User: The target is a bacterial restriction endonuclease, a DNA-cutting enzyme, or possibly one domain of it.

Target sequence: MQLLNLKPNHKSVTAYYQSLGKFDQINIFNESAVKVAFQNLLETCGRQFDWSLVLEWTIKRPKLKPLRVDGAVVDAFKLTHGFWEAKDEHDDLGKEVRAKLELGYPKDNILFQSPKRAILYQNGRLVLDEDITKPENLVGTLKHFFEYLPRSICS

Starting minibinder, 93 residues: SGRYNLTREEYIEYKDILRRALDNLEIGQLSPAEYVEIFANESRKNPYLLDILREVADELTGSERERRIARLARRLIREIRRELRRRAREGED

Predicted structure:
């Protein structure tokens, strides 16, 4: 099992929070700005696993309309290891998550993220709902997201 | 198996990866051309890739979906071999 080598004081984590502080100083605090900062963090973490982040990933579903996520973490065979859906600070993340799950978004490993909050579903269950303004919580969430091992299940 | 210079566990895991890629082909997650490119590139890293892929296809004999995937896999293998031959000719020209 591969582990994410990341600590709250890691340079990629501090760079993420520095980006957020810079946006706050100039009152640019929207989904696109925070998305780029979080995207960079995900890409840095994914490289430890030889995984890439592919933006605007389409999830094909048999007999149903495709879904789109802001990103998917994929390997060399383009197999997905996790999905990422970002929202801005003004969204009610809990409400947005419920709406997406009702639309059929996968629950295997999906990270819903806003500037201050992250909600993680794994193996069909809510596993984390954290205040990610705290670096310890951000790191713990990323560890769960990247270290996830899908269960072998018959259903 | 030792035939591919892999442990038994590594071989089983690799076959699972290839089966998951074939499931994605069947639902159209990526185009056939994209899969040809992926597998042609990965064949440089593992010269036995297509042999293992054929073995995965040969094991898919149960349900109608499995047989459909096997047919898609055999077609994909042919297209990948054609692409690999094309790349080899470019190196000569």
């Amino acid at each position: 099992m591969q582990l994410l080598n990341l600590k709250p004081n890691h340079k990629s984590v501090t760079a993420y929070y520095q980006s957020l502080g810079k946006f706050d100083q100039i009152n640019i605090f929207n989904e696109s700005a925070v998305k780029v900062a979080f995207q960079n963090l995900l890409e840095t973490c994914g490289r430890q696993f030889d995984w890439s982040l592919v933006l605007e990933w389409t999830i094909k579903r048999p007999k149903l309309k495709p879904l789109r996520v802001d990103g998917a973490v994929v390997d060399a065979f383009k197999l997905t290891h996790g999905f990422w859906e970002a929202k801005d600070e003004h969204d009610d993340l809990g409400k947005e998550v419920r709406a997406k799950l009702e639309l059929g978004y996968p629950k295997d490993n999906i990270l819903f993220q806003s500037p201050k909050r992250a909600i993680l579903y794994q193996n069909g269950r809510l596993v984390l709902d954290e205040d990610i303004t705290k670096p310890e919580n951000l790191v713990g969430t990323l560890k769960h997201f990247f270290e996830y091992l899908p269960r072998s299940i018959c259903s | 198996s030792g035939r591919y210079n892999l442990t038994r566990e590594e071989y089983i895991e690799y076959k699972d990866i290839l089966r998951r890629a074939l499931d994605n082909l069947e639902i159209g997650q990526l185009s056939p051309a994209e899969y040809v490119e992926i597998f042609a590139n990965e064949s440089r890293k593992n010269p036995y890739l297509l042999d293992i892929l054929r073995e995965v296809a040969d094991e898919l004999t149960g349900s109608e979906r499995e047989r459909r995937i096997a047919r898609l896999a055999r077609r994909l293998i042919r297209e990948i071999r054609r692409e690999l031959r094309r790349r080899a000719r470019e190196g000569e020209d």

What is the site like?

Model: It includes a strand and loop around target Trp57 to Lys60, and a loop carrying target Phe77, Lys78 and Leu79. The binder faces it with its first two helices and the loop between them. All structures here, and all judgments of whether binding rises, falls or holds, are computed rather than measured.

User: Give a verdict on Q29W/E42W: tighter, looser, or same binding?

Model: Much looser, by prediction. In the parent sequence, loop residue Gln29 lies against target Trp57 and Lys60 and hydrogen-bonds to the backbone of Thr58 and Lys60. Glu42, in helix 2, rests on target Phe77. Two bulky indoles may not fit, but the candidate has no reliable placement to inspect.

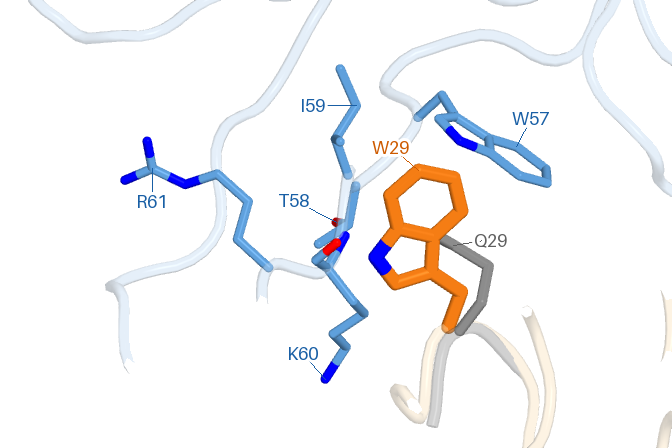
Q29W overlaid on the parent's pose near target Trp57, Thr58 and Lys60, with the old side chain gray, the new one orange and target residues blue. Each close-up shows one of several predicted models, with close polar atoms joined by dashes; only those that persist from model to model count as bonds in the text.

User: What does Y14K/I17F/L18Q/G28A do to binding?

Model: It is predicted to weaken binding sharply. Binder Tyr14, Ile17 and Leu18 form a helix 1 surface against target Phe77, with Ile17 also reaching Leu79, while Gly28 grazes target Lys60. The model cannot dock this candidate with confidence, perhaps because lysine and glutamine make that oily surface too polar.

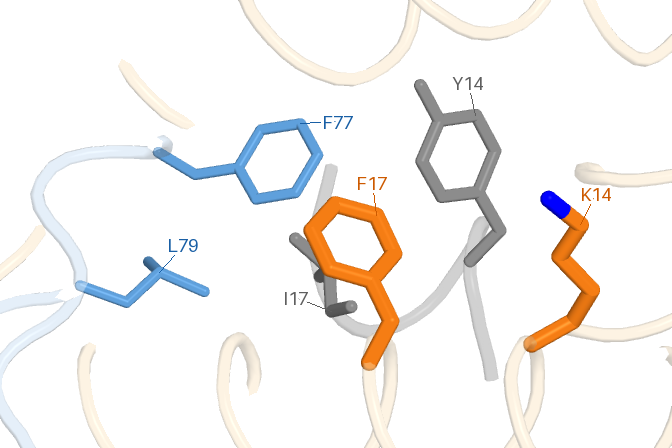
I17F and Y14K beside target Phe77 and Leu79.

User: How does Y14F/R20H/A21N/E42Q stack up against the parent sequence?

Model: Far behind in predicted binding, with no dependable pose. Binder Tyr14 and Glu42 originally meet target Phe77, while Arg20 lies along Leu79 and Ala21 brushes it. Histidine lacks arginine's reach and asparagine is polar beside a leucine, though no single mutation can be blamed.

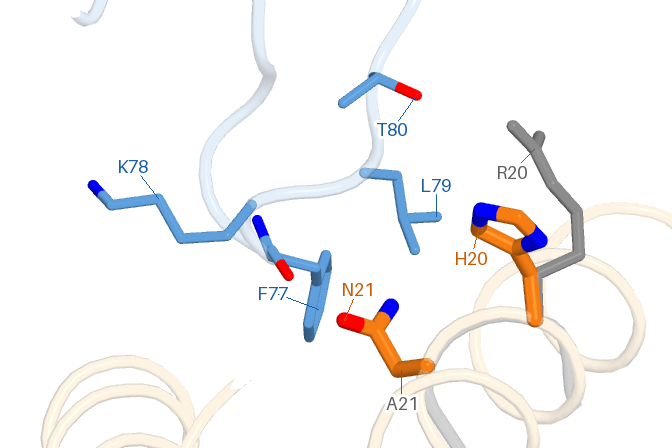
R20H and A21N overlaid on the parent's pose near target Phe77, Leu79 and Thr80.

User: Tighter, looser or the same with Y14H/I27L/G28A/L30I?

Model: Looser, the prediction says. Binder His14 loses the contact with target Phe77, and Leu27 the one with Lys60. Ala28 still skims Lys60, and Ile30 keeps target Lys78. Binder Gln29 also gives up Trp57 and its bond to Thr58. These losses seem to outweigh a new salt bridge from binder Glu34 to Lys78, and new packing and hydrogen bonding between binder Tyr35 and Phe77.

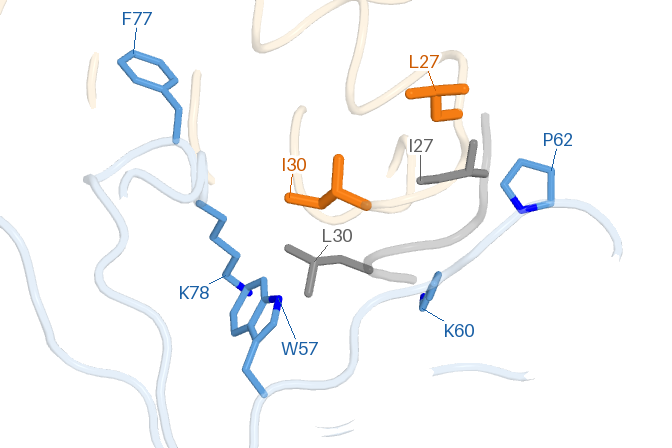
L30I and I27L with target Trp57, Lys60, Pro62 and Lys78.

User: What is the effect of Y35G/E42M?

Model: A large drop in predicted binding. Met42 still touches target Phe77, and binder Glu34 pairs with Lys78, but Gly35 loses tyrosine's light contact with Phe77. That small loss hardly explains the result; glycine may destabilize helix 2.

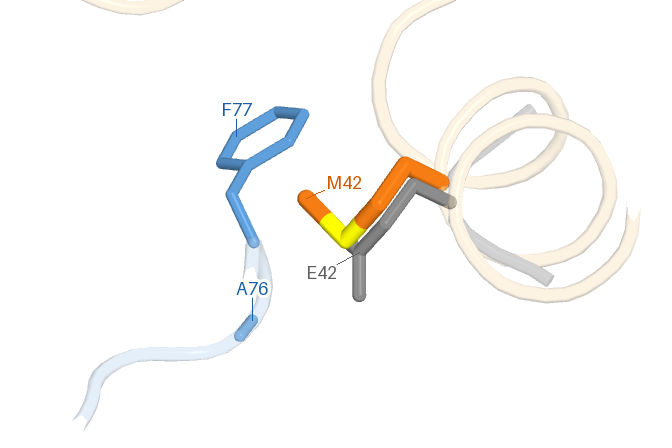
E42M next to target Ala76 and Phe77.

User: Where does I17F/G28Q/L30D/I38E stand against the parent sequence?

Model: Far behind it, as modelled, and its position is uncertain. In the parent, binder Ile17 and Ile38 flank target Phe77, Leu30 and Ile38 lie against Lys78, and Gly28 is near Lys60. Acids might seem suited to a lysine, but they probably replace useful nonpolar packing with charges that are costly to bury.

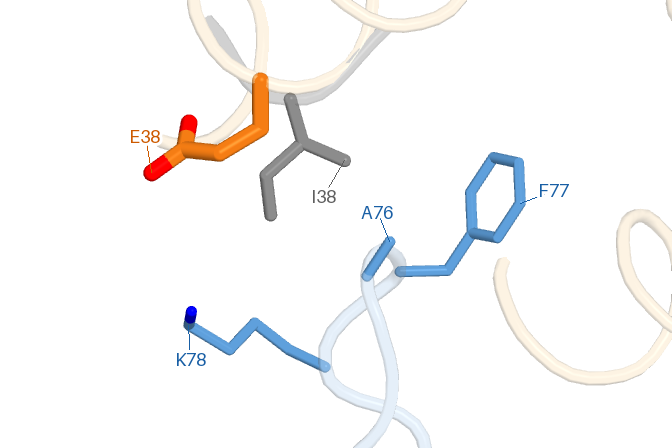
I38E overlaid on the parent's pose by target Ala76, Phe77 and Lys78.

User: Your verdict on Q29E/I38W?

Model: Much looser in the prediction, with no trustworthy complex. Glutamate matches binder Gln29 in shape but cannot donate a hydrogen bond to the target backbone. Tryptophan may also crowd the space Ile38 fills against target Phe77 and Lys78.

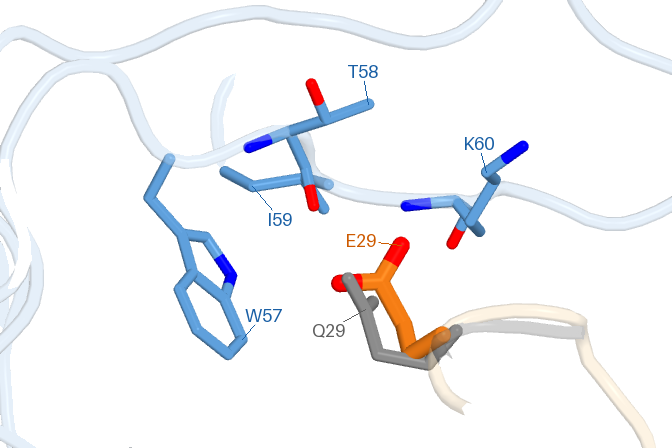
Q29E overlaid on the parent's pose along target Trp57 to Lys60.

User: What does A21T/E42Q do to binding?

Model: It strengthens predicted binding, so this candidate becomes the parent sequence. Where Ala21 only brushed target Leu79, Thr21 nestles against both Leu79 and Phe77, plausibly filling a gap. Gln42 keeps its Phe77 contact, and binder Glu34 gains the salt bridge to Lys78, although binder Tyr14 and Leu18 let go of Phe77. E42Q also appeared in a much weaker candidate, so it is no guarantee of a gain.

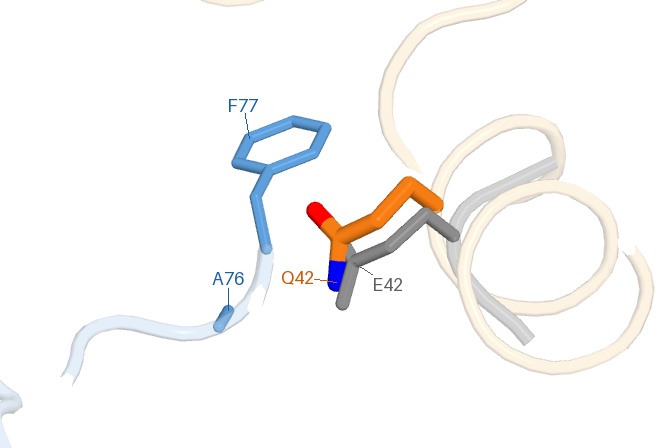
E42Q beside target Ala76 and Phe77.

User: How does Q29K/L30W/F39V/Q42R compare with the new parent?

Model: It falls far behind in predicted binding and finds no settled pose. Lysine replaces the binder amide that bonds to the target backbone, tryptophan adds bulk where Leu30 meets target Lys78, and both Phe39 and Gln42 change beside Phe77. Any of these could contribute.

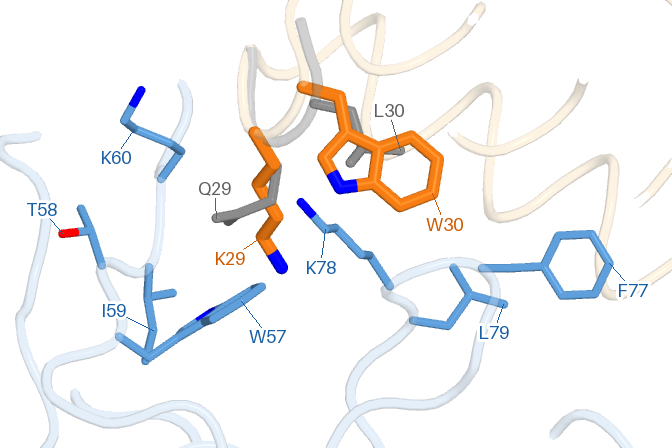
Q29K and L30W overlaid on the parent's pose near target Trp57, Lys60 and Lys78.

User: Is Q29R/E34D tighter, looser or the same?

Model: Predicted to be much looser, with unreliable docking. Arginine at binder position 29 brings a positive charge toward target Lys60. Asp34 keeps glutamate's charge but may be too short to reach target Lys78.

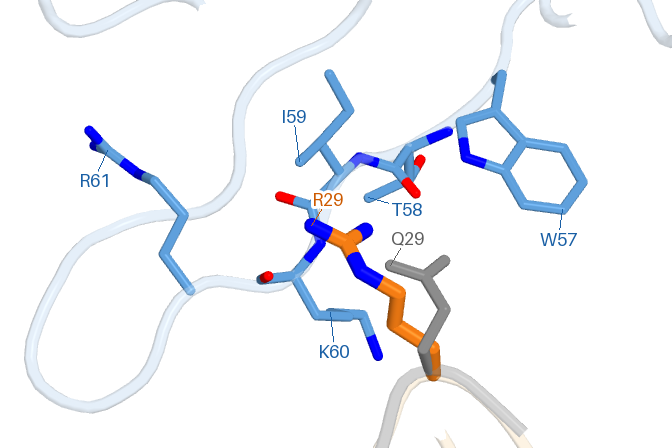
Q29R overlaid on the parent's pose along target Trp57 to Arg61.

User: What happens to binding with I17V/L30F/E34H/F39Y?

Model: It is expected to weaken greatly, and no convincing pose emerges. Binder Ile17 shrinks and Phe39 gains a hydroxyl, both beside target Phe77. At target Lys78, Leu30 becomes a rigid ring and Glu34 loses its negative charge. Together, these may spoil a close fit.

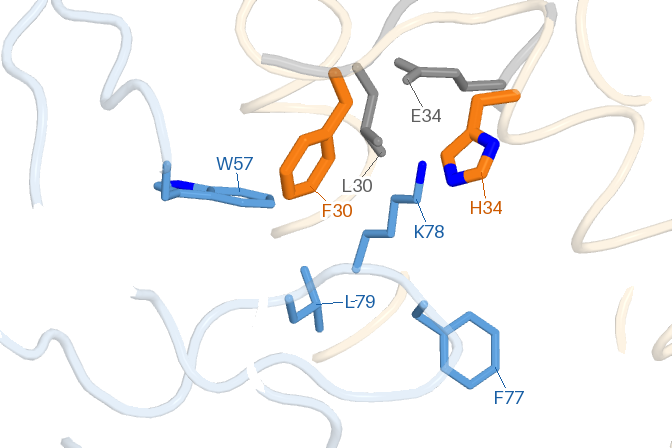
E34H and L30F overlaid on the parent's pose near target Phe77, Lys78 and Leu79.

User: How does D16S/E34N stack up?

Model: Far behind the parent in predicted binding, without a credible placement. Binder Asp16, in helix 1, has no consistent target contact in the parent, whereas neutral Asn34 cannot form the salt bridge to target Lys78. That makes position 34 the likelier cause, though it is not tested alone.

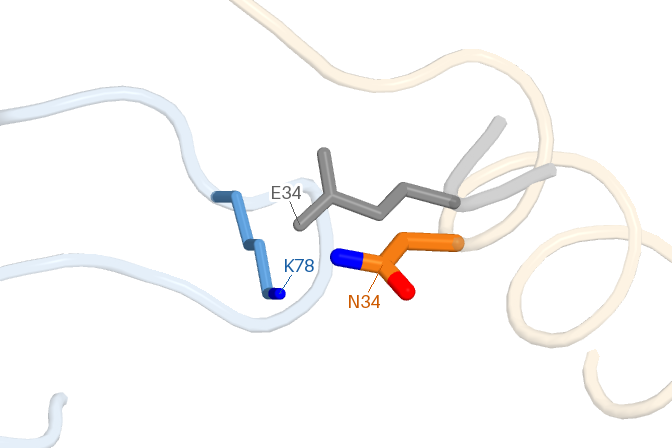
E34N overlaid on the parent's pose by target Lys78.

User: And the verdict on I12V/G28K?

Model: Much looser, as computed. Binder position 12 makes no lasting target contact either way, and Lys28 keeps glycine's backbone hydrogen bond to target Lys60. Elsewhere, binder Tyr14 regains Phe77, but Thr21 loses Phe77 and Leu79, and the Glu34 salt bridge disappears. Replacing a flexible loop glycine may shift the helices.

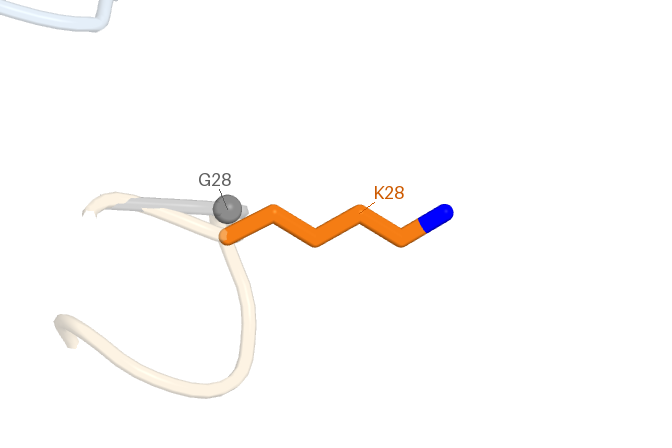
G28K, with no target residue close enough to be drawn.

User: What does T21V/Q42E do to binding?

Model: Nothing notable; predicted binding holds steady, and the parent stays. Val21 meets target Phe77 and Leu79 as threonine does, and Glu42 still touches Phe77, though binder Glu34 loses its salt bridge. This suggests that a small branched side chain at position 21 matters more than a hydroxyl.

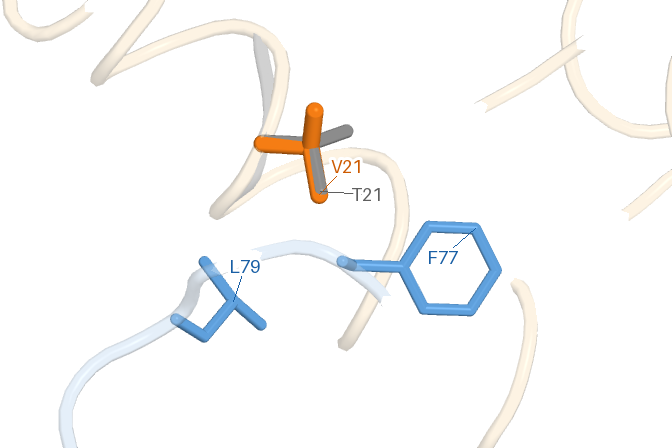
T21V against target Phe77 and Leu79.

User: How does E13R/L30V/E59R/E90R stack up against the parent sequence?

Model: Ahead of it in predicted binding, so these mutations are kept. Binder Val30 preserves the contact with target Lys78, and Arg13 now grazes Phe77. Positions 59 and 90, in helices 3 and 4, stay clear of the target. Thr21 loses its contacts, but new hydrogen bonds join binder Arg19 to target Ser152, binder Arg20 to the Thr80 backbone, and binder Tyr35 to the Phe77 backbone. These may explain the gain, though no one mutation can take the credit.

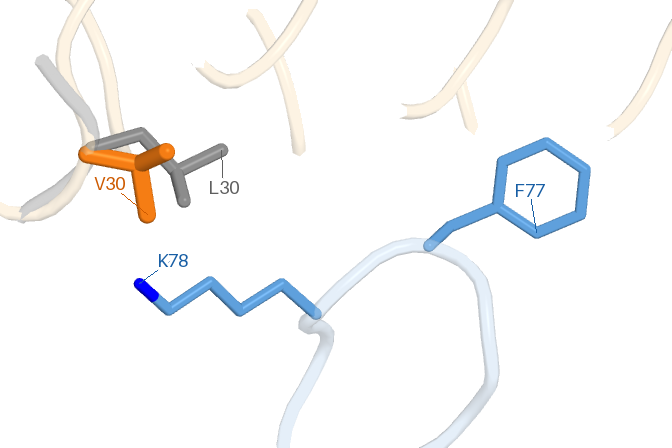
L30V beside target Phe77 and Lys78.

User: Which design is best overall?

Model: That last candidate, which carries E13R/A21T/L30V/E42Q/E59R/E90R. It has a confidently modelled interface and is predicted to bind far better than the start.

Final sequence: SGRYNLTREEYIRYKDILRRTLDNLEIGQVSPAEYVEIFANQSRKNPYLLDILREVADRLTGSERERRIARLARRLIREIRRELRRRARRGED

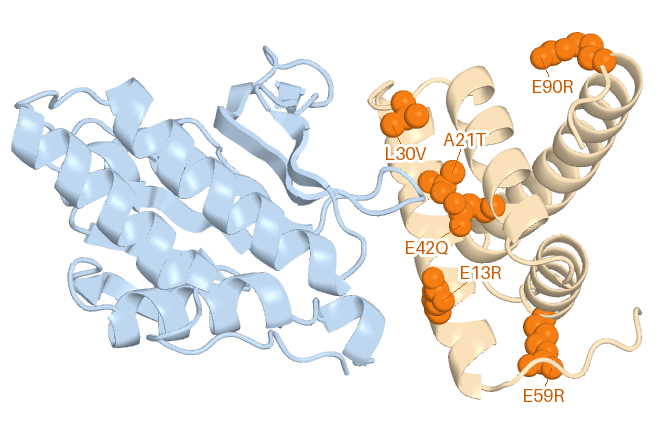
The final complex, with the target pale blue, the binder pale orange and side chains that differ from the start as orange spheres.

User: What does this target want from a binder?

Model: The predictions favor nonpolar packing around target Phe77, Lys78 and Leu79, supplied by binder Ile17, Ile38, Phe39 and a modest aliphatic residue at position 30. Glutamine or glutamate can sit at 42. Threonine or valine suits 21, although its contacts fade in the final design.

They also favor keeping binder Gly28 and Gln29 for hydrogen bonds to the target backbone around Thr58 and Lys60, with Ile27 against target Pro62. Binder Glu34 offers a salt bridge to Lys78, helpful perhaps but not sufficient. Binder Tyr35 and Arg20 add bonds to the target backbone, while Asp16 and Arg19 reach target Ser152.

They disfavor replacing binder Gly28, Gln29 or Glu34, putting bulky rings or acids at 30 or 38, and placing glycine at 35. Every candidate combines mutations, so these preferences are inferences.